Lecture Notes: Designing a Minibinder Against a DUF2288 Domain Protein

The target is a DUF2288 domain-containing protein from Gammaproteobacteria; DUF marks a domain of unknown function. The binder is a minibinder, a small helical protein of 71 residues. All structures and binding outcomes below are computed predictions; none has been measured in a laboratory.

Target sequence: MNEATERDPQIIRQKLNHDTAKIAWSALHEHQQQQSVITVSVDLDLIDVACEFTLDNHEQVKAWLEHAKIEKVSDDQAQAWLAVERELWAVVVAPWILVQEPKPGMN

The site on the target is mixed. Its strands offer greasy residues such as I23, I38, V92, W96 and I97. Its helices add charged and polar ones, including E3, K15, H18, D19, H58 and K62, and loops contribute D56, A94 and P95. A binder here must satisfy both characters at once.

Each candidate below changes two binder residues of the running best, the strongest predicted design so far. A candidate that is predicted to bind better becomes the new running best; otherwise the old one stays.

Starting binder sequence: SSSSAVDELLRDYIERRRRVRSGGASTLYFSLYVQARLAIEANRAAYAGMTDEEVEALYRERALEFLRRQQ

Predicted complex (target, then binder):
């Protein structure tokens, strides 16, 4: 894969979609101590967010942080997810692990 | 949260991304280990005949392979 192809947003989205998986929070919890886990609001498309992280779109990331659309997973949230054995959609954009709660009633 | 808290998180995001591009193997290895684990979980049926120890070794092997390709 050459550099021009690696920066194509549609190719990046296809790779990120392939790399995304549903996983138990308990499998990720051991990594939270490095503060690398970012939760993504259900209002956003997880793959779109991961794509902008991959492209290092700092302006868009700032906007999402300012509107609380993304944020680091808090200790309270982590414990709540453990208590209910939550499964999350997850994708890695090194060094970040982006997670999102599944939408209720998705078919 | 305040604008200074947002600025701090943004700076952390930018710096940690920059560190991955220039940083040491241990930071990249951790991220690639998690990536390998997610890939295996997405295709769990392919690993149904493996023990937990065998799956863990596969995660480690794939993470090391990804690390070598970054060099």
């Amino acid at each position: 894969m050459n550099e021009a192809t690696e920066r194509d947003p549609q190719i990046i989205r296809q790779k990120l979609n392939h790399d995304t998986a549903k996983i138990a929070w308990s499998a990720l919890h051991e990594h939270q101590q490095q503060q690398s886990v970012i939760t993504v609001s259900v209002d956003l498309d997880l793959i779109d967010v991961a794509c902008e992280f991959t492209l290092d779109n700092h302006e868009q990331v700032k906007a999402w942080l300012e509107h609380a659309k993304i944020e680091k997973v808090s200790d309270d949230q982590a414990q709540a997810w453990l208590a209910v054995e939550r499964e999350l959609w997850a994708v890695v954009v090194a060094p970040w692990i982006l997670v999102q709660e599944p939408k209720p009633g998705m078919n | 949260s305040s604008s200074s808290a947002v600025d701090e998180l943004l700076r952390d995001y930018i710096e940690r991304r920059r560190r991955v591009r220039s940083g040491g193997a241990s930071t990249l290895y951790f991220s690639l280990y998690v990536q390998a684990r997610l890939a295996i979980e997405a295709n769990r049926a392919a690993y149904a005949g493996m023990t937990d120890e065998e799956v863990e070794a596969l995660y480690r092997e794939r993470a090391l392979e990804f690390l070598r390709r970054q060099q």

1. The binder is changed by R17→Q in helix 1 and Q35→E in helix 2. What follows for predicted binding is impairment, and the starting design remains the running best. The model places neither binder reliably on the target, so no contact can be compared. One replacement removes a positive charge and the other adds a negative one, so the shift in charge may be what hurts.

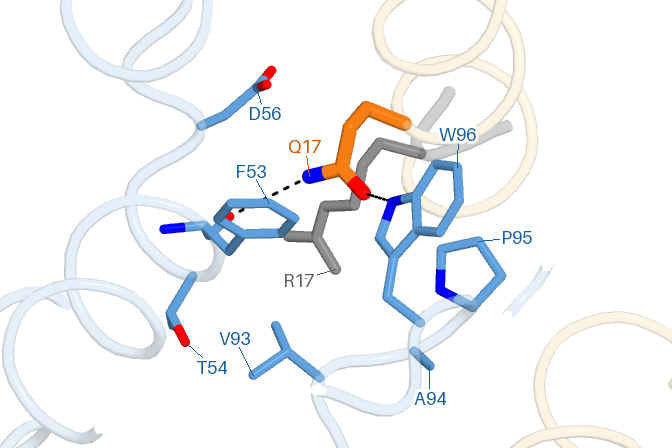
The binder's R17→Q replacement, with the old side chain in gray, the new one in orange and target residues including F53, D56 and W96 in blue. Here and below, any dashes link polar atoms that lie close in one sampled model; the text goes by what most predictions agree on, which may be fewer bonds.

2. The D12→Y, Q35→Y variant was built from the running best, with one tyrosine in helix 1 and one in helix 2. Toward the target, it is predicted to be the weaker binder, and it is dropped. Again there is no dependable placement before or after. Y12 gives up an acid's negative charge, which may matter on a site containing lysines, but the pair cannot be separated.

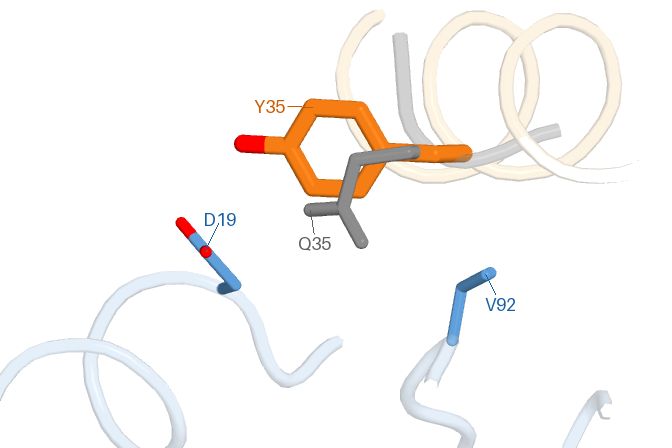
The binder's Q35→Y replacement near D19 and V92 of the target.

3. Variant R17→E, Y33→H on the binder; predicted affinity decreased relative to the running best, which stays. R17 is in helix 1 and Y33 in helix 2. The contacts of both remain unresolved. E17 reverses the charge of the arginine, a harsher change than the neutral glutamine of the first candidate, and the result is consistent with a positive charge being useful there.

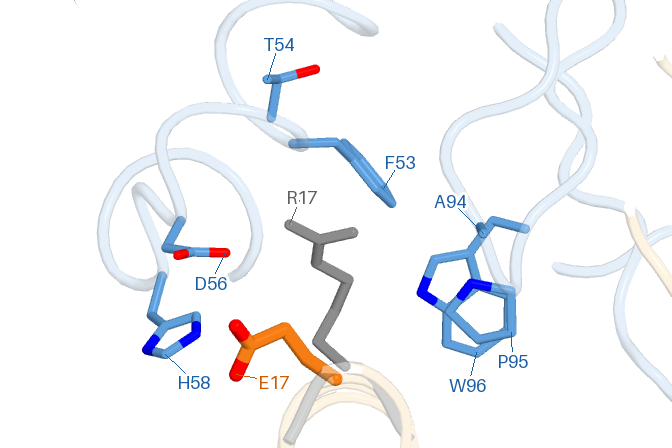
The binder's R17→E replacement, with F53, T54, D56 and W96 among the target residues drawn.

4. Under L9→Y and I14→M, both in helix 1, binding to the target is predicted to be worse, and the running best is kept. No trustworthy contacts exist for either residue. L9→Y swaps a flexible aliphatic side chain for a bulky, rigid aromatic one, which may fit less well; I14→M stays greasy but changes shape. Their shares are unknown.

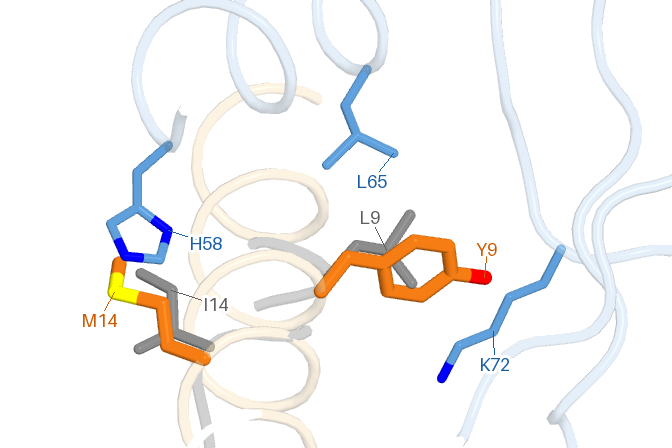
The binder's L9→Y and I14→M replacements near H58, L65 and K72 of the target.

5. With R17→Y in helix 1 and R37→M in helix 2, binding is predicted to weaken, and the running best is unchanged. The interface is still too uncertain to read. Two positive charges disappear together. Position 17 has now received a neutral polar, an acidic and an aromatic side chain, each with a partner replacement, and none is predicted to match arginine.

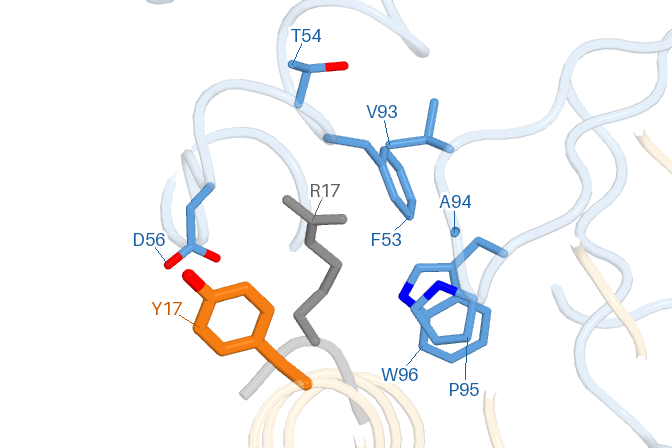
The binder's R17→Y replacement, with F53, D56, A94 and W96 among the target residues drawn.

6. The binder is changed by L10→V in helix 1 and A42→S in helix 2. What follows for predicted binding is no net effect, so the running best stays as it is. Both are mild replacements: valine is still aliphatic, and serine is nearly as small as alanine. That may be why little changes, though with no clear pose the contacts cannot confirm it.

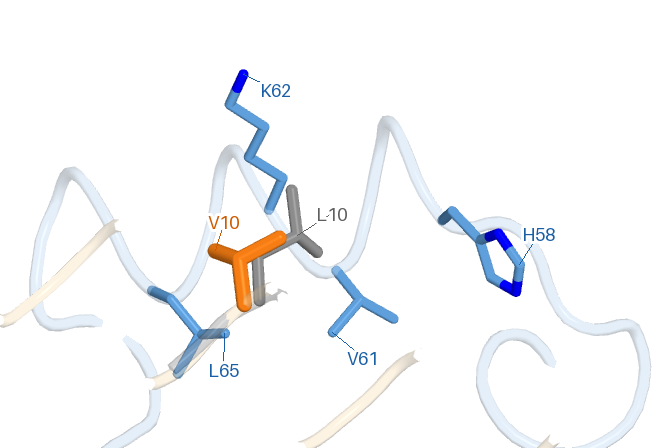
The binder's L10→V replacement near H58, V61, K62 and L65 of the target.

7. The D12→N, R16→Y variant was built from the running best, with both replacements in helix 1. Toward the target, it is predicted to be the weaker binder, and it is not carried forward. Contacts are unresolved on both sides of the comparison. N12 closely matches aspartate in size but lacks its charge, so lost charge is a plausible factor; the loss of R16 may contribute as well.

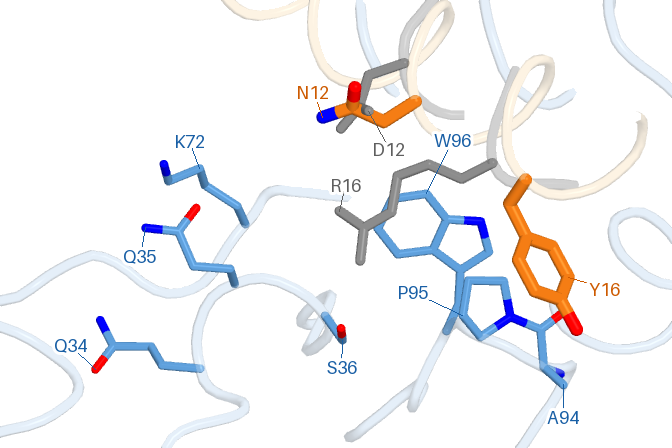
The binder's D12→N and R16→Y replacements, with Q35, S36, K72 and W96 among the target residues drawn.

8. Variant L9→M, Q35→R on the binder; predicted affinity increased relative to the running best, and this candidate takes its place. Contacts now become readable. In helix 1, M9 lies against the target's I38, L65, K72 and W96. In helix 2, R35 forms a salt bridge with the target's D19 and rests on V92. Opposite charges plausibly help at position 35, where glutamate and tyrosine came with weaker predictions, but the two replacements arrive together and share the credit.

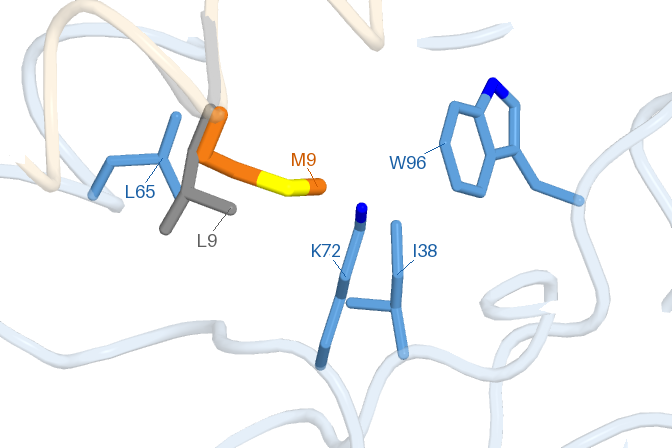
The binder's L9→M replacement near I38, L65, K72 and W96 of the target.

9. Under D12→F in helix 1 and V34→D in helix 2, binding to the target is predicted to be worse, and the running best remains. Before the change, D12 forms a salt bridge with the target's K72, while V34 nestles against H31, V92 and I97. Afterward, neither position has a reliable contact. The likely reason is a swap of characters: a greasy ring replaces a paired charge, and a charge replaces a greasy contact.

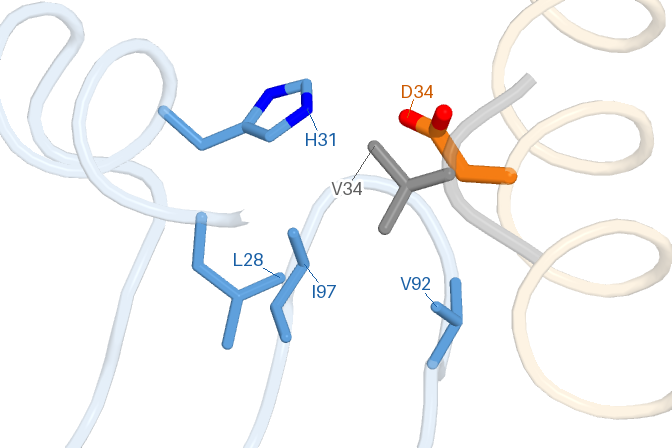
The binder's V34→D replacement near L28, H31, V92 and I97 of the target.

10. With L10→K and I14→M, both in helix 1, binding is predicted to weaken, and the running best stays. L10 had been touching the target's K62 and L65, and I14 its H58; both contacts vanish from the model. K10 would bring a positive charge toward K62, so repulsion may contribute, though I14→M could also play a part.

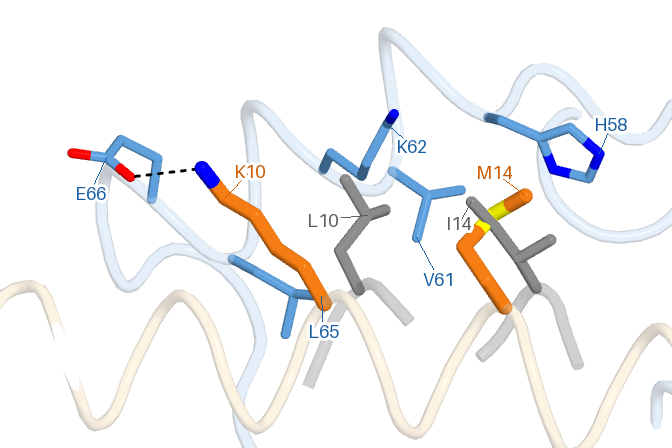
The binder's L10→K and I14→M replacements, with H58, K62 and L65 among the target residues drawn.

11. The binder is changed by Y13→E in helix 1 and L38→K in helix 2. What follows for predicted binding is large impairment, and the running best is retained. Y13 had hydrogen-bonded with the backbone of the target's F53 while covering F53, H58, V61 and W96; L38 had covered I23 and A90. No dependable contact survives at either position. Placing charges where greasy surface was buried is the probable cost.

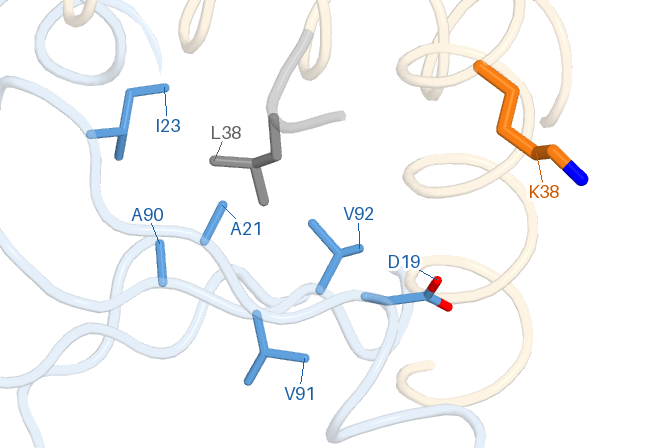
The binder's L38→K replacement, with the variant laid onto the earlier design's pose near A21, I23, A90 and V92 of the target.

12. The F30→D, A42→R variant was built from the running best, with both replacements in helix 2. Toward the target, it is predicted to be by far the stronger binder, and it becomes the running best. F30 had no lasting contact; D30 hydrogen-bonds with the target's Q34. A42 hardly reached A21, whereas R42 hydrogen-bonds with the backbone of H18 and D19 and lies along H18, D19, T20 and A21. The longer reach of arginine may explain much of this, despite the loss of R16's bond to S36 and T27's contact with P95.

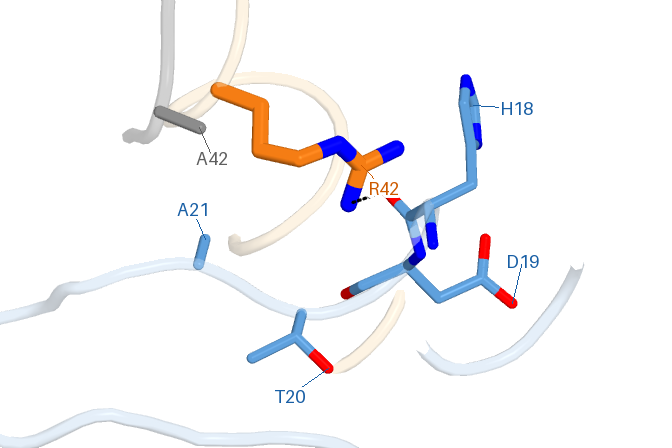
The binder's A42→R replacement near H18, D19, T20 and A21 of the target.

13. Variant R21→Y, L32→F on the binder; predicted affinity increased relative to the running best, and the candidate is carried forward. In helix 1, R21's salt bridge with the target's D56 gives way to a hydrogen bond and close contact from Y21. In helix 2, position 32 has no lasting target contact before or after. D30's bond to Q34 and S31's contact with P95 also disappear, so the listed contacts do not clearly explain the gain.

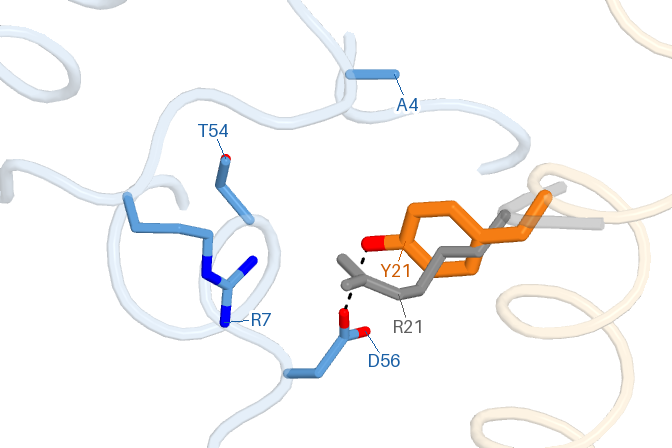
The binder's R21→Y replacement near A4, R7, T54 and D56 of the target.

14. Under R35→Y and L38→Q, both in helix 2, binding to the target is predicted to be far worse, and the running best stays. R35 had paired with the target's E3 and touched V92, despite lying near the like-charged K15. L38 had covered A21, I23, A90 and V91. The variant has no reliable contacts at these positions. It gives up both a charge suited to E3 and a greasy side chain suited to the strands, and the two losses cannot be weighed separately.

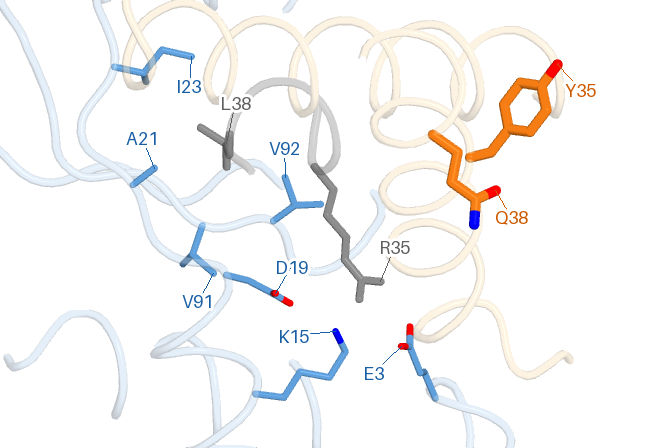
The binder's R35→Y and L38→Q replacements, with the variant laid onto the earlier design's pose near E3, D19, I23 and V92 of the target.

15. With L10→Y in helix 1 and E41→R in helix 2, binding is predicted to weaken greatly, and the running best is kept. Locally, the contacts look richer: Y10 keeps K62 and L65 and adds H58, while R41 keeps I23, pairs with E87 and hydrogen-bonds with the backbone of K22. Elsewhere, Y13 loses its bond to F53's backbone and R37 its contact with A27. These losses seem too small to explain so large a drop. More contacts do not guarantee a better prediction.

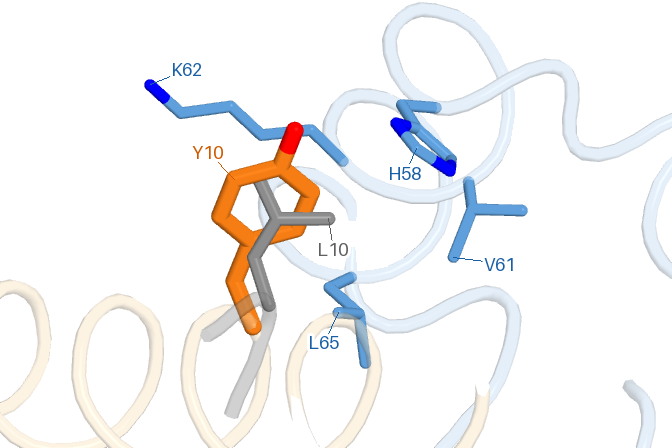
The binder's L10→Y replacement near H58, V61, K62 and L65 of the target.

16. The binder is changed by L10→E and R16→Q, both in helix 1. What follows for predicted binding is severe impairment, and the running best remains. L10's contact with K62 and L65 shrinks to a faint touch on H58. R16 had hydrogen-bonded with the backbone of Q34 and Q35 and lain against S36, P95 and W96; Q16 only grazes P95. R17 also loses its bonds to the backbone of F53, T54 and A94. The shorter glutamine probably cannot span what arginine did, but E10 may be equally responsible.

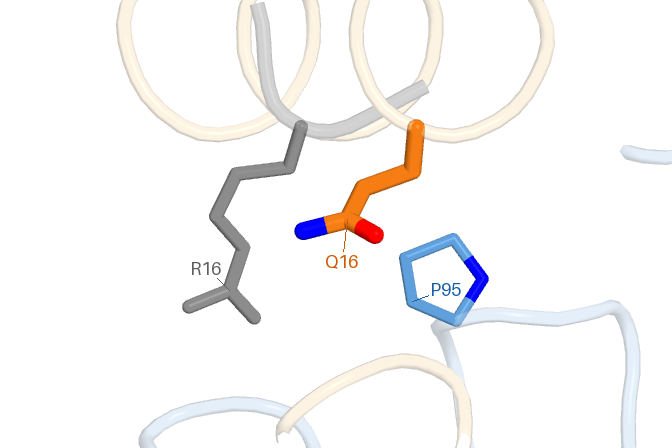
The binder's R16→Q replacement near P95 of the target, with the old binder laid onto the new pose.

17. The R37→M, Q70→F variant was built from the running best, with the replacements in helices 2 and 3. Toward the target, it is predicted to be the stronger binder, and it becomes the running best. M37 keeps R37's contact with I23 and A27 but gives up a hydrogen bond with A27's backbone. Q70 scarcely met A4; F70 covers E3 and A4. The larger greasy surface of F70 may help, although M37 arrives with it, and V20 loses its contact with P95.

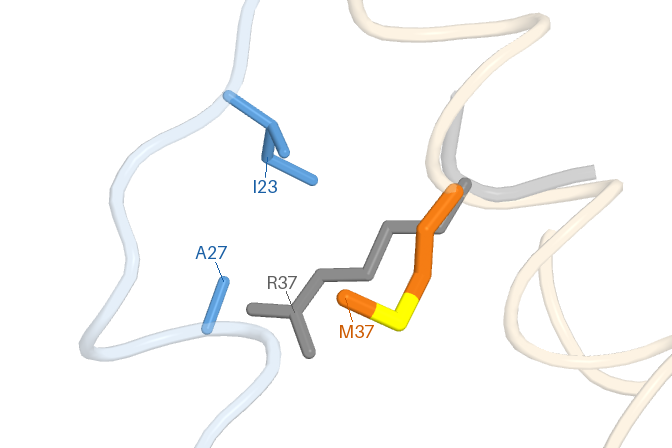
The binder's R37→M replacement near I23 and A27 of the target.

This last candidate is the overall best, predicted to bind far better than the starting design, with a confidently modelled interface. It carries L9→M, R21→Y, F30→D, L32→F, Q35→R, R37→M, A42→R and Q70→F.

Final binder sequence: SSSSAVDEMLRDYIERRRRVYSGGASTLYDSFYVRAMLAIERNRAAYAGMTDEEVEALYRERALEFLRRFQ

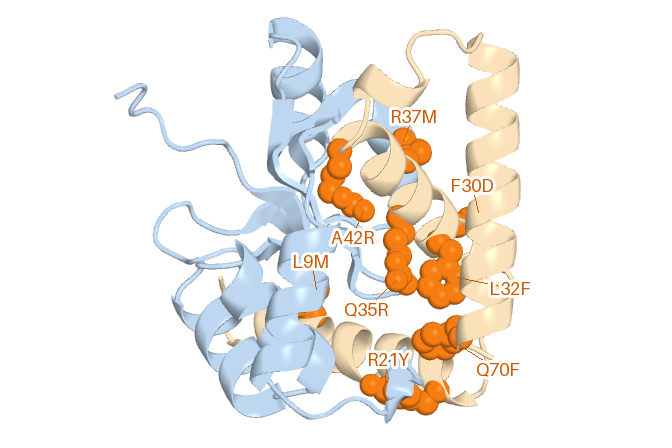
The whole final complex, with the target in pale blue, the binder in pale orange and the side chains that differ from the start as orange spheres.

What does this target want from a binder? The predictions favor greasy side chains where helix 2 meets the strands: V34 against H31, V92 and I97, and L38 against A21, I23, A90 and V91. Polar or charged replacements at these positions always accompany weaker predictions. In helix 1, M9 and Y13 cover the area around W96, and position 10 seems to prefer a modest aliphatic side chain: valine is tolerated, while lysine, tyrosine and glutamate come with losses.

Charge needs matching by position. D12 suits K72, and tyrosine, asparagine and phenylalanine there all accompany weaker predictions. R35 suits E3 and D19. Arginines at 16, 17 and 42 reach backbone positions on the target, and R17 also pairs with D56; no replacement tried at 16 or 17 comes with a gain. At the edges, Y21 meets D56 and F70 covers E3 and A4.

The predictions advise against charges on the greasy strand surface and against removing the arginines that reach the loops. Some doubt remains, because every candidate changes two residues. R37→M, for instance, appears in both a weaker and a stronger candidate, so its own effect is unsettled.